# Antibody Fv design against an XRE family transcriptional regulator

The target was an XRE family transcriptional regulator from Enhydrobacter aerosaccus.

Target sequence: MDMRKLVGRNVRRIRLKKGLTQEKLVDISGFSQQYISGLEQGNRNPTVVTVYEIANALGVSHLDLLRPPKRR

Starting Fv, numbered sequentially along each chain: VH: QVQLVQSGAEVKKPGSSVKVSCKASGGTLSDYHVSWVRQAPGQGLEWMGGILPVVGRANYAQKFQGRVTITADESTSTAYMELSSLRSEDTAVYYCARALGIGSLLMMTLGVWGQGTLVTVSS VL: AIRMTQSPSSVSASVGDRVTITCRASQGIDSLVAWYQQKPGRAPKLLISTDGKLQSGVPSRFSGGGSGRGFTLTISSLQLEDFATYYCQQLRRRIWTFGQGTKVEIK

Co-folded model of the target and the binder:
């Protein structure tokens, strides 16, 4: 299991469920467009603090960003 | 209902520093964005910076970068703003304000305000 | 940094008048604007959050409009308690910038 891809998929899934574009998440979180795009693609290895900050911007628990897929 | 209670008014000499406190009662600051906003006499509101207390990450307006330090103490639900190298132009009422809530729409606006702290800088 | 320019700087009006305050951003901010009311000697009060939503306890005579770079706060029928200074604030990327304020005075 690649944790970077897992976090990226969760960020994207939750962002879309909340009706947010990547540009809007950039605006809310203060991270760059390049960082958010790379994070969602699984090309970034975020710190624990960064995972918390993204979850906070999305209005969810940081645990939701670390949740494994239900069935693989 | 959360209230923000700020420390009392201060009179300072030019060149000194001031540290203003902002304590939450009836709630927490921990995972809410907290901002500091000042207002010189007869002037408008000026955002100075803010902090997310649970992670301790602060950000500052460019004008104040290098002179302002914003911190928080989770154990006391208190945020602090310290402004150094004071000048007469720093005479203002200093407000702390907490975000309306957590998440996209709620974290973007300042819903709860402290009563303000007058800082007077004079010789 | 995004600058917010309010107009007018002040307006003299009578009870019952329709008052419109305009705020213009130096670049596009989508709908990321909030509006605050401040009475003398008091802390500011949030009136309208992003997307134009009125805060609890704010009378329906207040409304927000606009998107992109141009935004308005409208008071449809001015009341005595509405004489105050009003501020817009842009909220993009956790760098908050206030407009310079618009004072609404009794004529």
């Amino acid at each position: 299991m690649d944790m970077r891809k897992l976090v990226g998929r969760n960020v994207r899934r939750i962002r879309l469920k909340k009706g947010l574009t990547q540009e809007k998440l950039v605006d809310i979180s203060g991270f760059s467009q390049q960082y958010i795009s790379g994070l969602e693609q699984g090309n970034r290895n975020p710190t624990v603090v960064t995972v918390y900050e993204i979850a906070n911007a999305l209005g969810v628990s940081h645990l939701d960003l670390l949740r494994p897929p239900k069935r693989r | 209902q959360v209230q923000l209670v700020q420390s009392g008014a201060e009179v300072k000499k030019p060149g000194s520093s001031v540290k203003v406190s902002c304590k939450a009662s009836g709630g927490t600051l921990s995972d809410y964005h907290v901002s500091w906003v000042r207002q010189a006499p007869g002037q408008g509101l000026e955002w100075m910076g803010g902090i997310l207390p649970v992670v301790g990450r602060a950000n500052y307006a460019q004008k104040f970068q290098g002179r302002v330090t914003i911190t928080a103490d989770e154990s006391t639900s208190t945020a602090y703003m310290e402004l150094s190298s004071l000048r007469s132009e720093d005479t203002a009422v200093y407000y702390c304000a907490r975000a309306l809530g957590i998440g996209s729409l709620l974290m973007m606006t300042l819903g709860v305000w402290g009563q303000g702290t007058l800082v007077t800088v004079s010789s | 940094a995004i600058r917010m320019t309010q107009s007018p700087s002040s307006v003299s009006a009578s009870v019952g008048d329709r008052v419109t305050i305009t705020c213009r951003a130096s670049q596009g901010i989508d709908s990321l604007v909030a509006w605050y009311q401040q009475k003398p000697g008091r802390a500011p009060k949030l009136l309208i959050s992003t997307d134009g939503k009125l805060q609890s306890g704010v009378p329906s005579r207040f409304s927000g409009g606009g998107s992109g770079r141009g935004f308005t706060l409208t008071i449809s029928s001015l009341q005595l308690e509405d004489f105050a200074t009003y501020y817009c604030q842009q909220l993009r990327r956790r760098i908050w910038t206030f407009g310079q304020g618009t004072k609404v005075e009794i004529k």

All structures and outcomes here came from modelling and interface scoring, not from experiment.

## Polar contacts of CDR-H2, CDR-H1 and CDR-L3

VH R57K was predicted to bind worse than the starting design, which served as the baseline. VH Arg57, in CDR-H2, had lain against target Glu53 and formed a salt bridge with it. Lysine kept the charge, but the variant could not be placed reliably on the target. This suggested that arginine's longer reach or broad guanidinium group mattered as well.

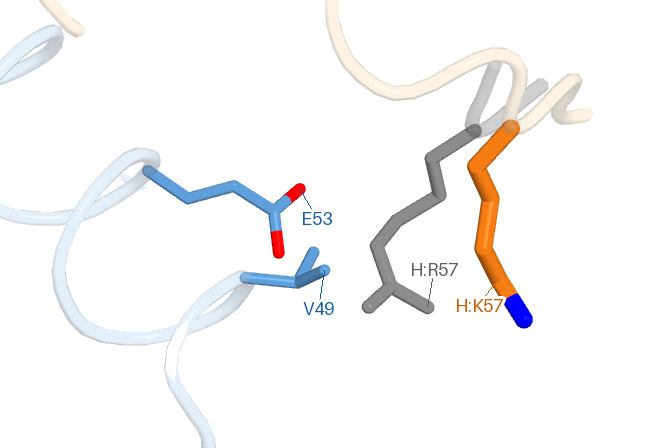
VH R57K laid onto the baseline pose near target Val49 and Glu53, with the old side chain gray, the new one orange and target residues blue. Here and below, any dashes link polar atoms that lie close in one sampled model; some don't hold up in repeat predictions, and the text doesn't count them.

VH D31Y, in CDR-H1, ranked lower than the baseline. VH Asp31 had been linked to target Asn56 by a hydrogen bond involving the backbone, and with tyrosine the binding geometry became uncertain. Such a bond can survive a change of side chain, so the ring's bulk or the loss of the carboxylate may have been responsible.

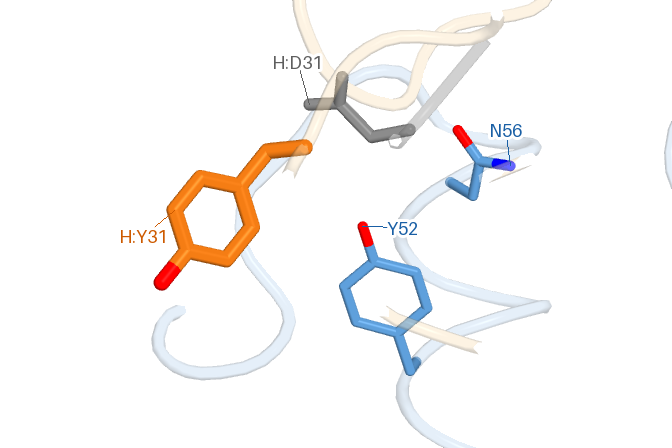
VH D31Y with target Tyr52 and Asn56.

With VL R92K, the modelled interface deteriorated. In CDR-L3, VL Arg92 had formed salt bridges with target Glu23 and Asp27 while resting against the latter. The lysine variant gave no dependable model of the complex. A guanidinium group can span neighbouring carboxylates more readily than an amine, which may have made the difference.

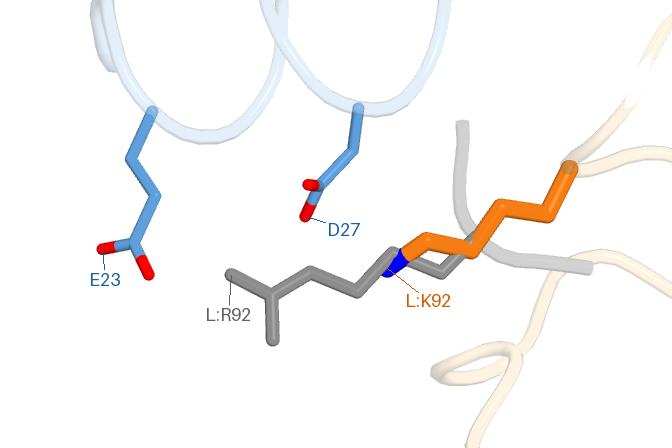
VL R92K with target Glu23 and Asp27.

## CDR-H3, CDR-L3 and the target helices

VH S104V, in CDR-H3, ranked about level with the baseline and was not kept. Valine preserved the main-chain hydrogen bond that serine had made with target Ala57 and added packing against target Leu20, Lys24 and Ile28. VH Ile102 also came to rest on target Gly59. The patch thus accepted a nonpolar side chain, although the contacts did not explain why the added packing brought no gain.

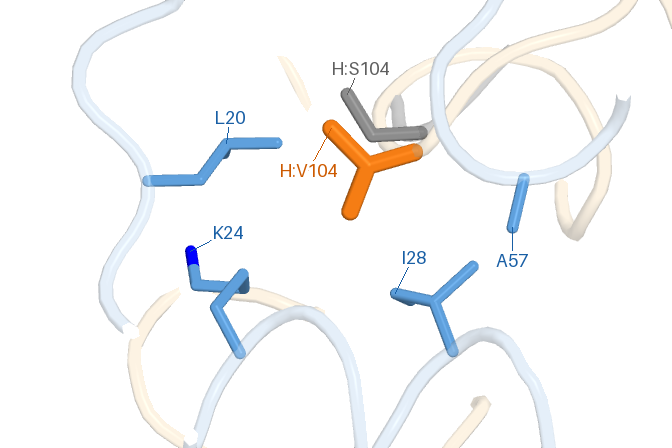
VH S104V with target Leu20, Lys24, Ile28 and Ala57.

VH I102F, in the same loop, was inferior by the score. Isoleucine had only grazed target Asn56, yet phenylalanine left the Fv without a well-defined placement. So slight a contact did not account for the result, though the rigid ring might have disturbed the loop's shape.

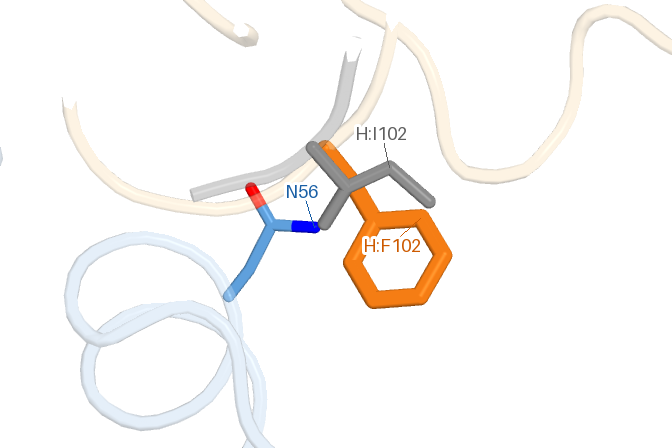
VH I102F with target Asn56.

The CDR-L3 substitution VL R94N was predicted to bind worse. VL Arg94 had donated a hydrogen bond to the backbone of target Ile28 and leaned on target Ser29. No trustworthy arrangement emerged for the variant, and asparagine was plausibly too short to make the same contacts.

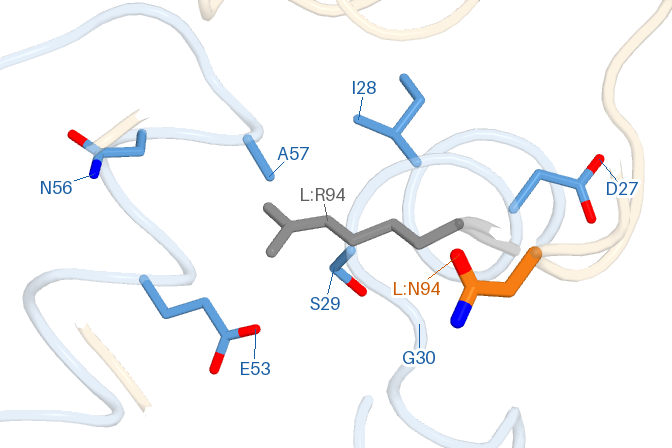
VL R94N with target Asp27 to Gly30, Glu53, Asn56 and Ala57.

A variant combining VH D31G, VH G103N and VL R93P ranked lower. VH Asp31 and Gly103 had both made backbone hydrogen bonds with target Asn56, while VL Arg93 had held target Asp27 through a main-chain hydrogen bond, packing and a salt bridge. The new complex was too uncertain to interpret. Proline lacks an amide hydrogen, and adding or removing glycine alters backbone freedom, so any of the substitutions could have contributed.

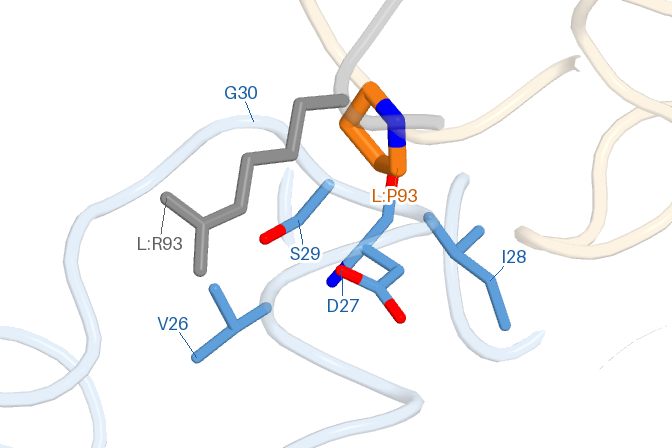
VL R93P laid onto the baseline pose, with target Val26 to Gly30.

VL L91F improved the modelled interface and became the new baseline. Both leucine and phenylalanine at this CDR-L3 position only brushed target Asp27, and the changes lay elsewhere. VH Ser104 switched its main-chain hydrogen bond from target Ala57 to Asn56, VH Leu105 met target Ile28, and VL Arg93 met target Gly30. VL Arg92 lost its salt bridge to target Glu23, and VL Arg94 its hydrogen bond to the backbone of target Ile28. The ring probably acted indirectly, by adjusting how CDR-L3 and CDR-H3 sat together.

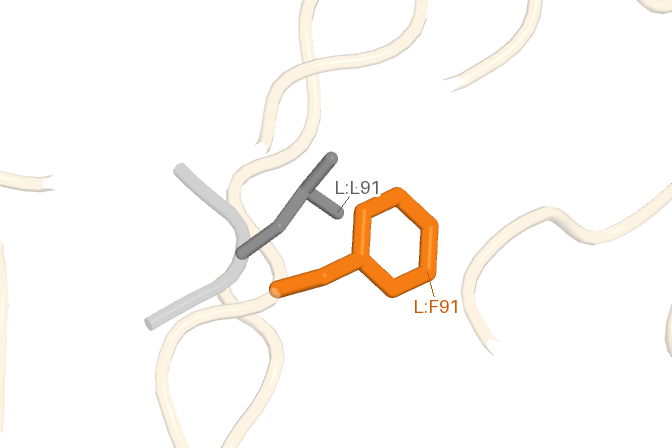
VL L91F, with no target residue close enough to be drawn.

Together, VH S104A, VH M108E and VL I29T were superior by the score, and all were carried forward alongside VL Phe91. VH Ala104 nestled against target Leu20 and Ile28, and its main-chain hydrogen bond returned from target Asn56 to Ala57. VH Glu108 traded methionine's packing on target Ile28 for a salt bridge with target Lys24. In CDR-L1, VL Thr29 lightly touched target Asp27, where isoleucine had made no lasting contact.

Target Asn56 also gained a backbone hydrogen bond with VH Asp31 and packing from VH Leu52 and Ile102. Meanwhile, VH Leu105 left target Ile28, and VH Met107 left target Asn56 and Ala57. A methyl group on a hydrophobic patch and a carboxylate beside a lysine both made chemical sense, but no substitution could be credited individually.

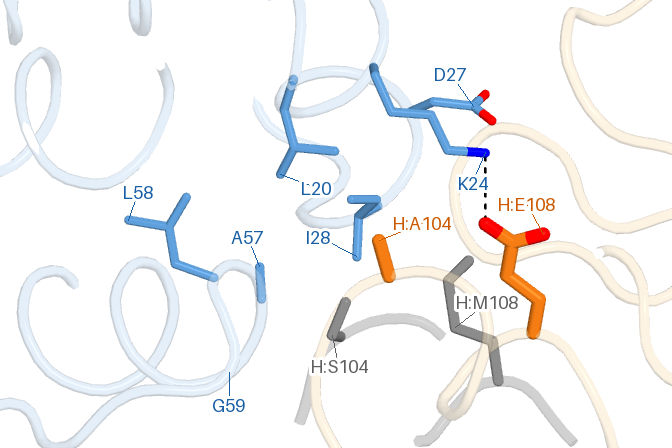
VH S104A and VH M108E with target Leu20, Lys24, Asp27, Ile28 and Ala57 to Gly59.

## Around target Tyr52, Glu53 and Asn56

The combination of VH D31L, VH R57Q and VL S31Y was predicted to bind far worse than the updated baseline. VH Leu31 retained the backbone hydrogen bond to target Asn56 but lost aspartate's bond to target Tyr52. Neutral VH Gln57 made no persistent contact, giving up both the salt bridge and the packing with target Glu53. VL Tyr31 lay against target Lys24 in place of serine's hydrogen bond. Each substitution removed a polar interaction, and their shares of the loss could not be separated.

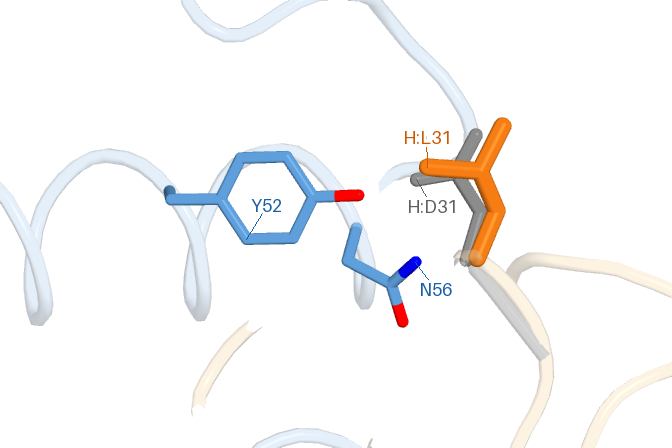
VH D31L with target Tyr52 and Asn56.

VH V54M, in CDR-H2, ranked higher and joined the baseline. Like valine, methionine packed against target Tyr52. VH Leu52 now reached that ring too, and VL Arg94 reached target Gly30. On the other hand, VH Arg57 lost its packing on target Glu53 while keeping the salt bridge, and VH Glu108 came near the like charge of target Asp27. The longer, flexible, sulfur-containing side chain probably fitted the aromatic surface well enough to outweigh these costs.

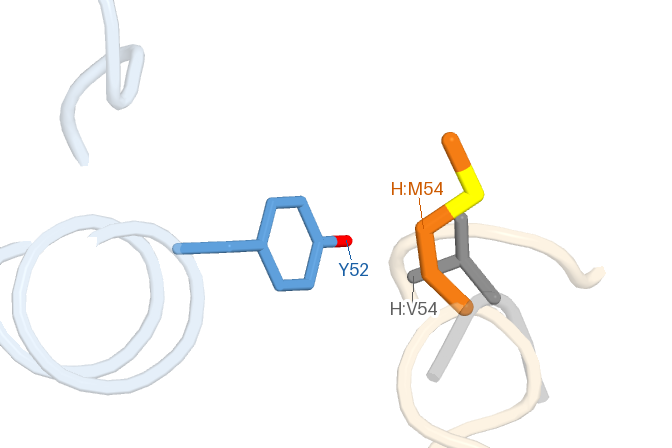
VH V54M with target Tyr52.

With VH S30Y, VH D31N and VH G103N, the modelled interface deteriorated sharply. VH Ser30 had only skimmed target Tyr52, but VH Asp31 had hydrogen-bonded to target Tyr52 and Asn56, and VH Gly103 had paired its main chain with that of target Asn56. The variant had no reliable binding mode. Both variants containing VH G103N had now fared badly, consistent with a need for glycine there, although both had also replaced VH Asp31.

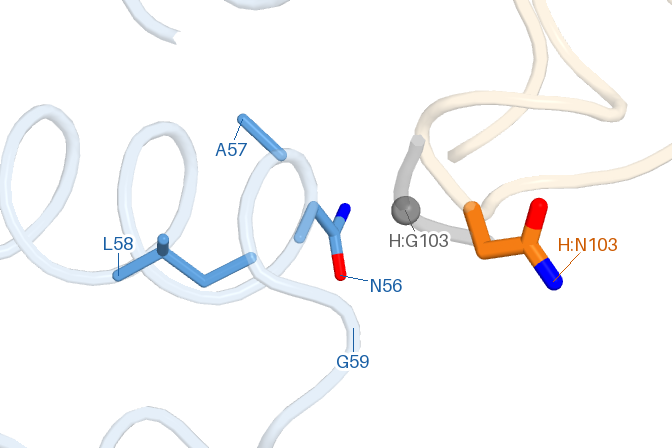
VH G103N with target Asn56, Ala57, Leu58 and Gly59.

## Target Asp27 to Gly30 and the VH contacts

VL S31T, VL R93K and VL R94K together were predicted to bind about as well as the baseline, which was retained. VL Thr31 lost serine's hydrogen bond to target Lys24 and scarcely touched it. VL Lys93 kept arginine's backbone hydrogen bond to target Asp27, adding packing and a bond between the main chains. VL Lys94 shifted its hydrogen bond from the backbone of target Ile28 to that of Ser29, stayed against target Ser29 but not Gly30, and formed a salt bridge with target Glu53.

Elsewhere, VH Glu108 was no longer close to target Asp27, but packing was lost between VH Leu52 and target Asn56 and between VL Phe91 and target Asp27. The gains and losses of these conservative substitutions appeared to cancel.

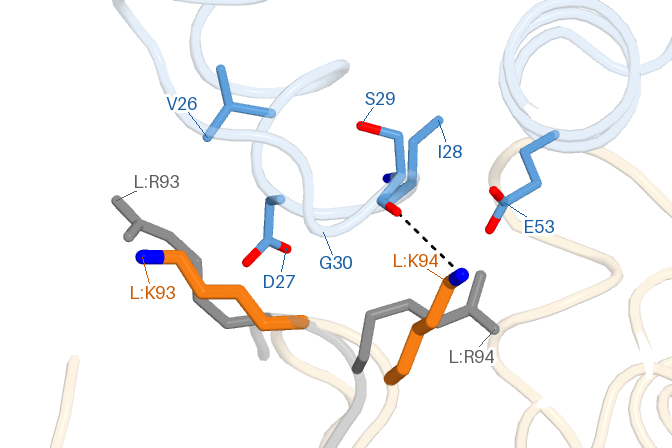
VL R93K and VL R94K with target Val26 to Gly30 and Glu53.

VL R93I was inferior to the baseline by the score. Isoleucine kept the backbone hydrogen bond to target Asp27 and added the same packing and main-chain pairing that lysine had, while VL Arg94 lost contact with target Gly30. A positive charge near the acidic Asp27 may have been useful even without a direct salt bridge. The comparison with lysine was only suggestive, since lysine had come with other substitutions.

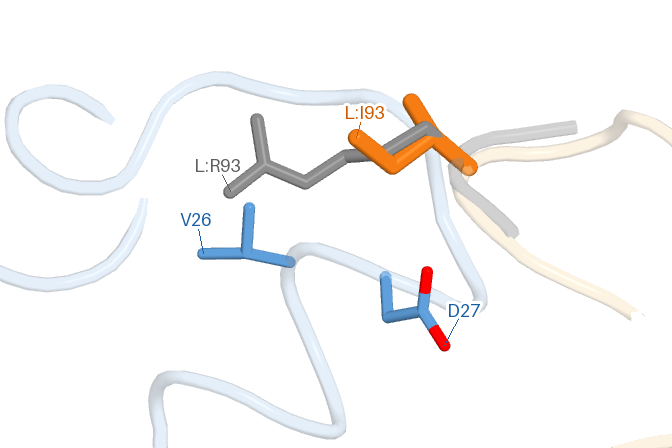
VL R93I with target Val26 and Asp27.

VL R94P ranked far lower. Arginine had hydrogen-bonded to the backbone of target Ile28 and lain across target Ser29 and Gly30, whereas the proline variant could not be positioned with any certainty. Like asparagine earlier, proline lacked arginine's reach and charge, and its ring may also have distorted CDR-L3.

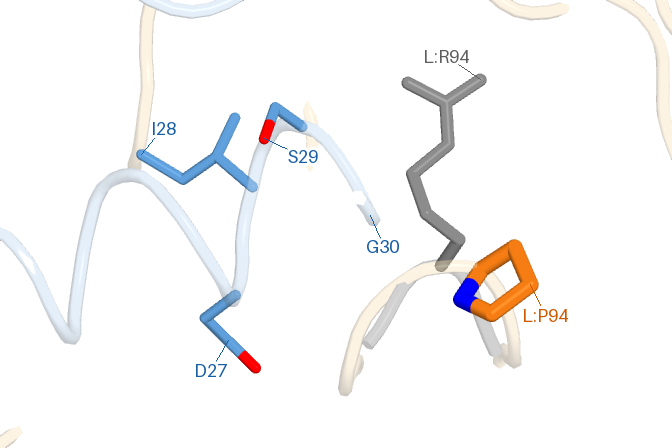
VL R94P laid onto the baseline pose, with target Asp27 to Gly30.

A variant carrying VH V55G, VH R57K and VH A104V was predicted to bind far worse. VH Val55 had packed against target Val49, Tyr52 and Glu53, but glycine hardly reached Val49 and Tyr52. VH Lys57 lost the salt bridge to target Glu53 and found no steady partner. VH Val104 kept alanine's contacts with target Leu20, Ile28 and Ala57. Target Asp27 gained a main-chain bond with VL Arg93 and lost packing from VL Phe91. The CDR-H2 substitutions were the likelier cause, since in the starting design VH R57K alone had ranked lower and valine at VH position 104 had been neutral.

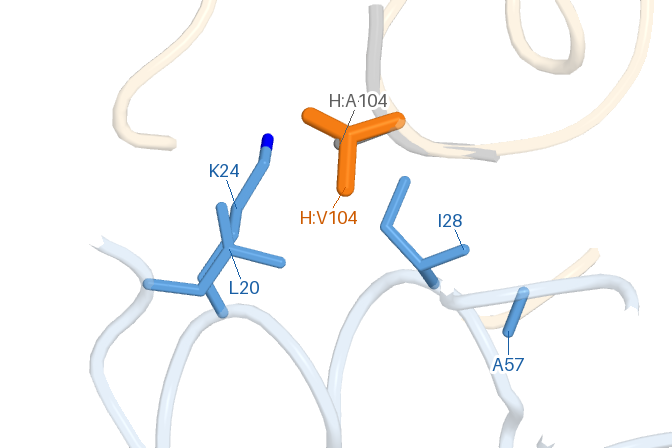
VH A104V with target Leu20, Lys24, Ile28 and Ala57.

## The whole interface

The best design was the baseline reached with VH V54M, which also carried VH S104A, VH M108E, VL I29T and VL L91F. It ranked far higher than the starting design, and its interface was predicted with confidence.

Final Fv: VH: QVQLVQSGAEVKKPGSSVKVSCKASGGTLSDYHVSWVRQAPGQGLEWMGGILPMVGRANYAQKFQGRVTITADESTSTAYMELSSLRSEDTAVYYCARALGIGALLMETLGVWGQGTLVTVSS VL: AIRMTQSPSSVSASVGDRVTITCRASQGTDSLVAWYQQKPGRAPKLLISTDGKLQSGVPSRFSGGGSGRGFTLTISSLQLEDFATYYCQQFRRRIWTFGQGTKVEIK

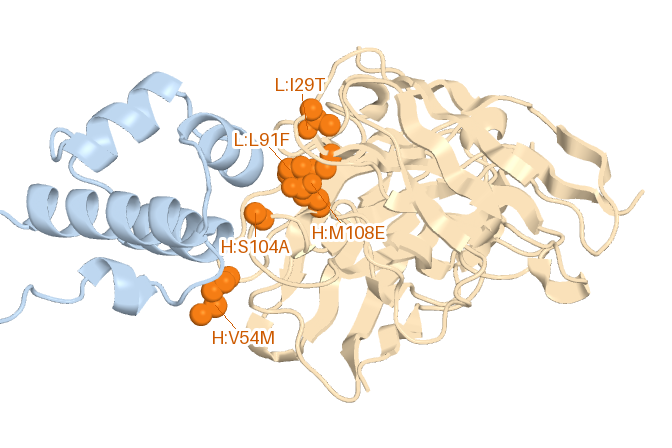
The final complex, with the target pale blue, the binder pale orange and side chains that differ from the start as orange spheres.

Along the target helix bearing Val49, Tyr52 and Glu53, the predictions favored nonpolar packing from VH Leu52, Met54 and Val55, flanked by polar contacts. These came from VH Arg57, paired with target Glu53, and VH Asp31, bonded to target Tyr52 and Asn56. At the end of that helix, they favored main-chain hydrogen bonds from VH Gly103 and Ala104, with the small nonpolar side chain of Ala104 facing target Leu20 and Ile28.

On the other helix, the favored design met target Lys24 with acidic VH Glu108 and the hydroxyl of VL Ser31, though neither was tested alone. Around target Asp27 to Gly30, the predictions preferred long, basic side chains at VL positions 93 and 94. They also preferred aromatic VL Phe91, which in the final model rested on target Asp27 and Ile28.

The single substitutions to avoid were lysine for VH Arg57 or VL Arg92 (the latter tested only in the starting design), bulky aromatics at VH positions 31 and 102, isoleucine at VL position 93, and asparagine or proline at VL position 94. On the weaker evidence of combined variants, the predictions also disfavored removing the side chain of VH Val55 or adding one to VH Gly103.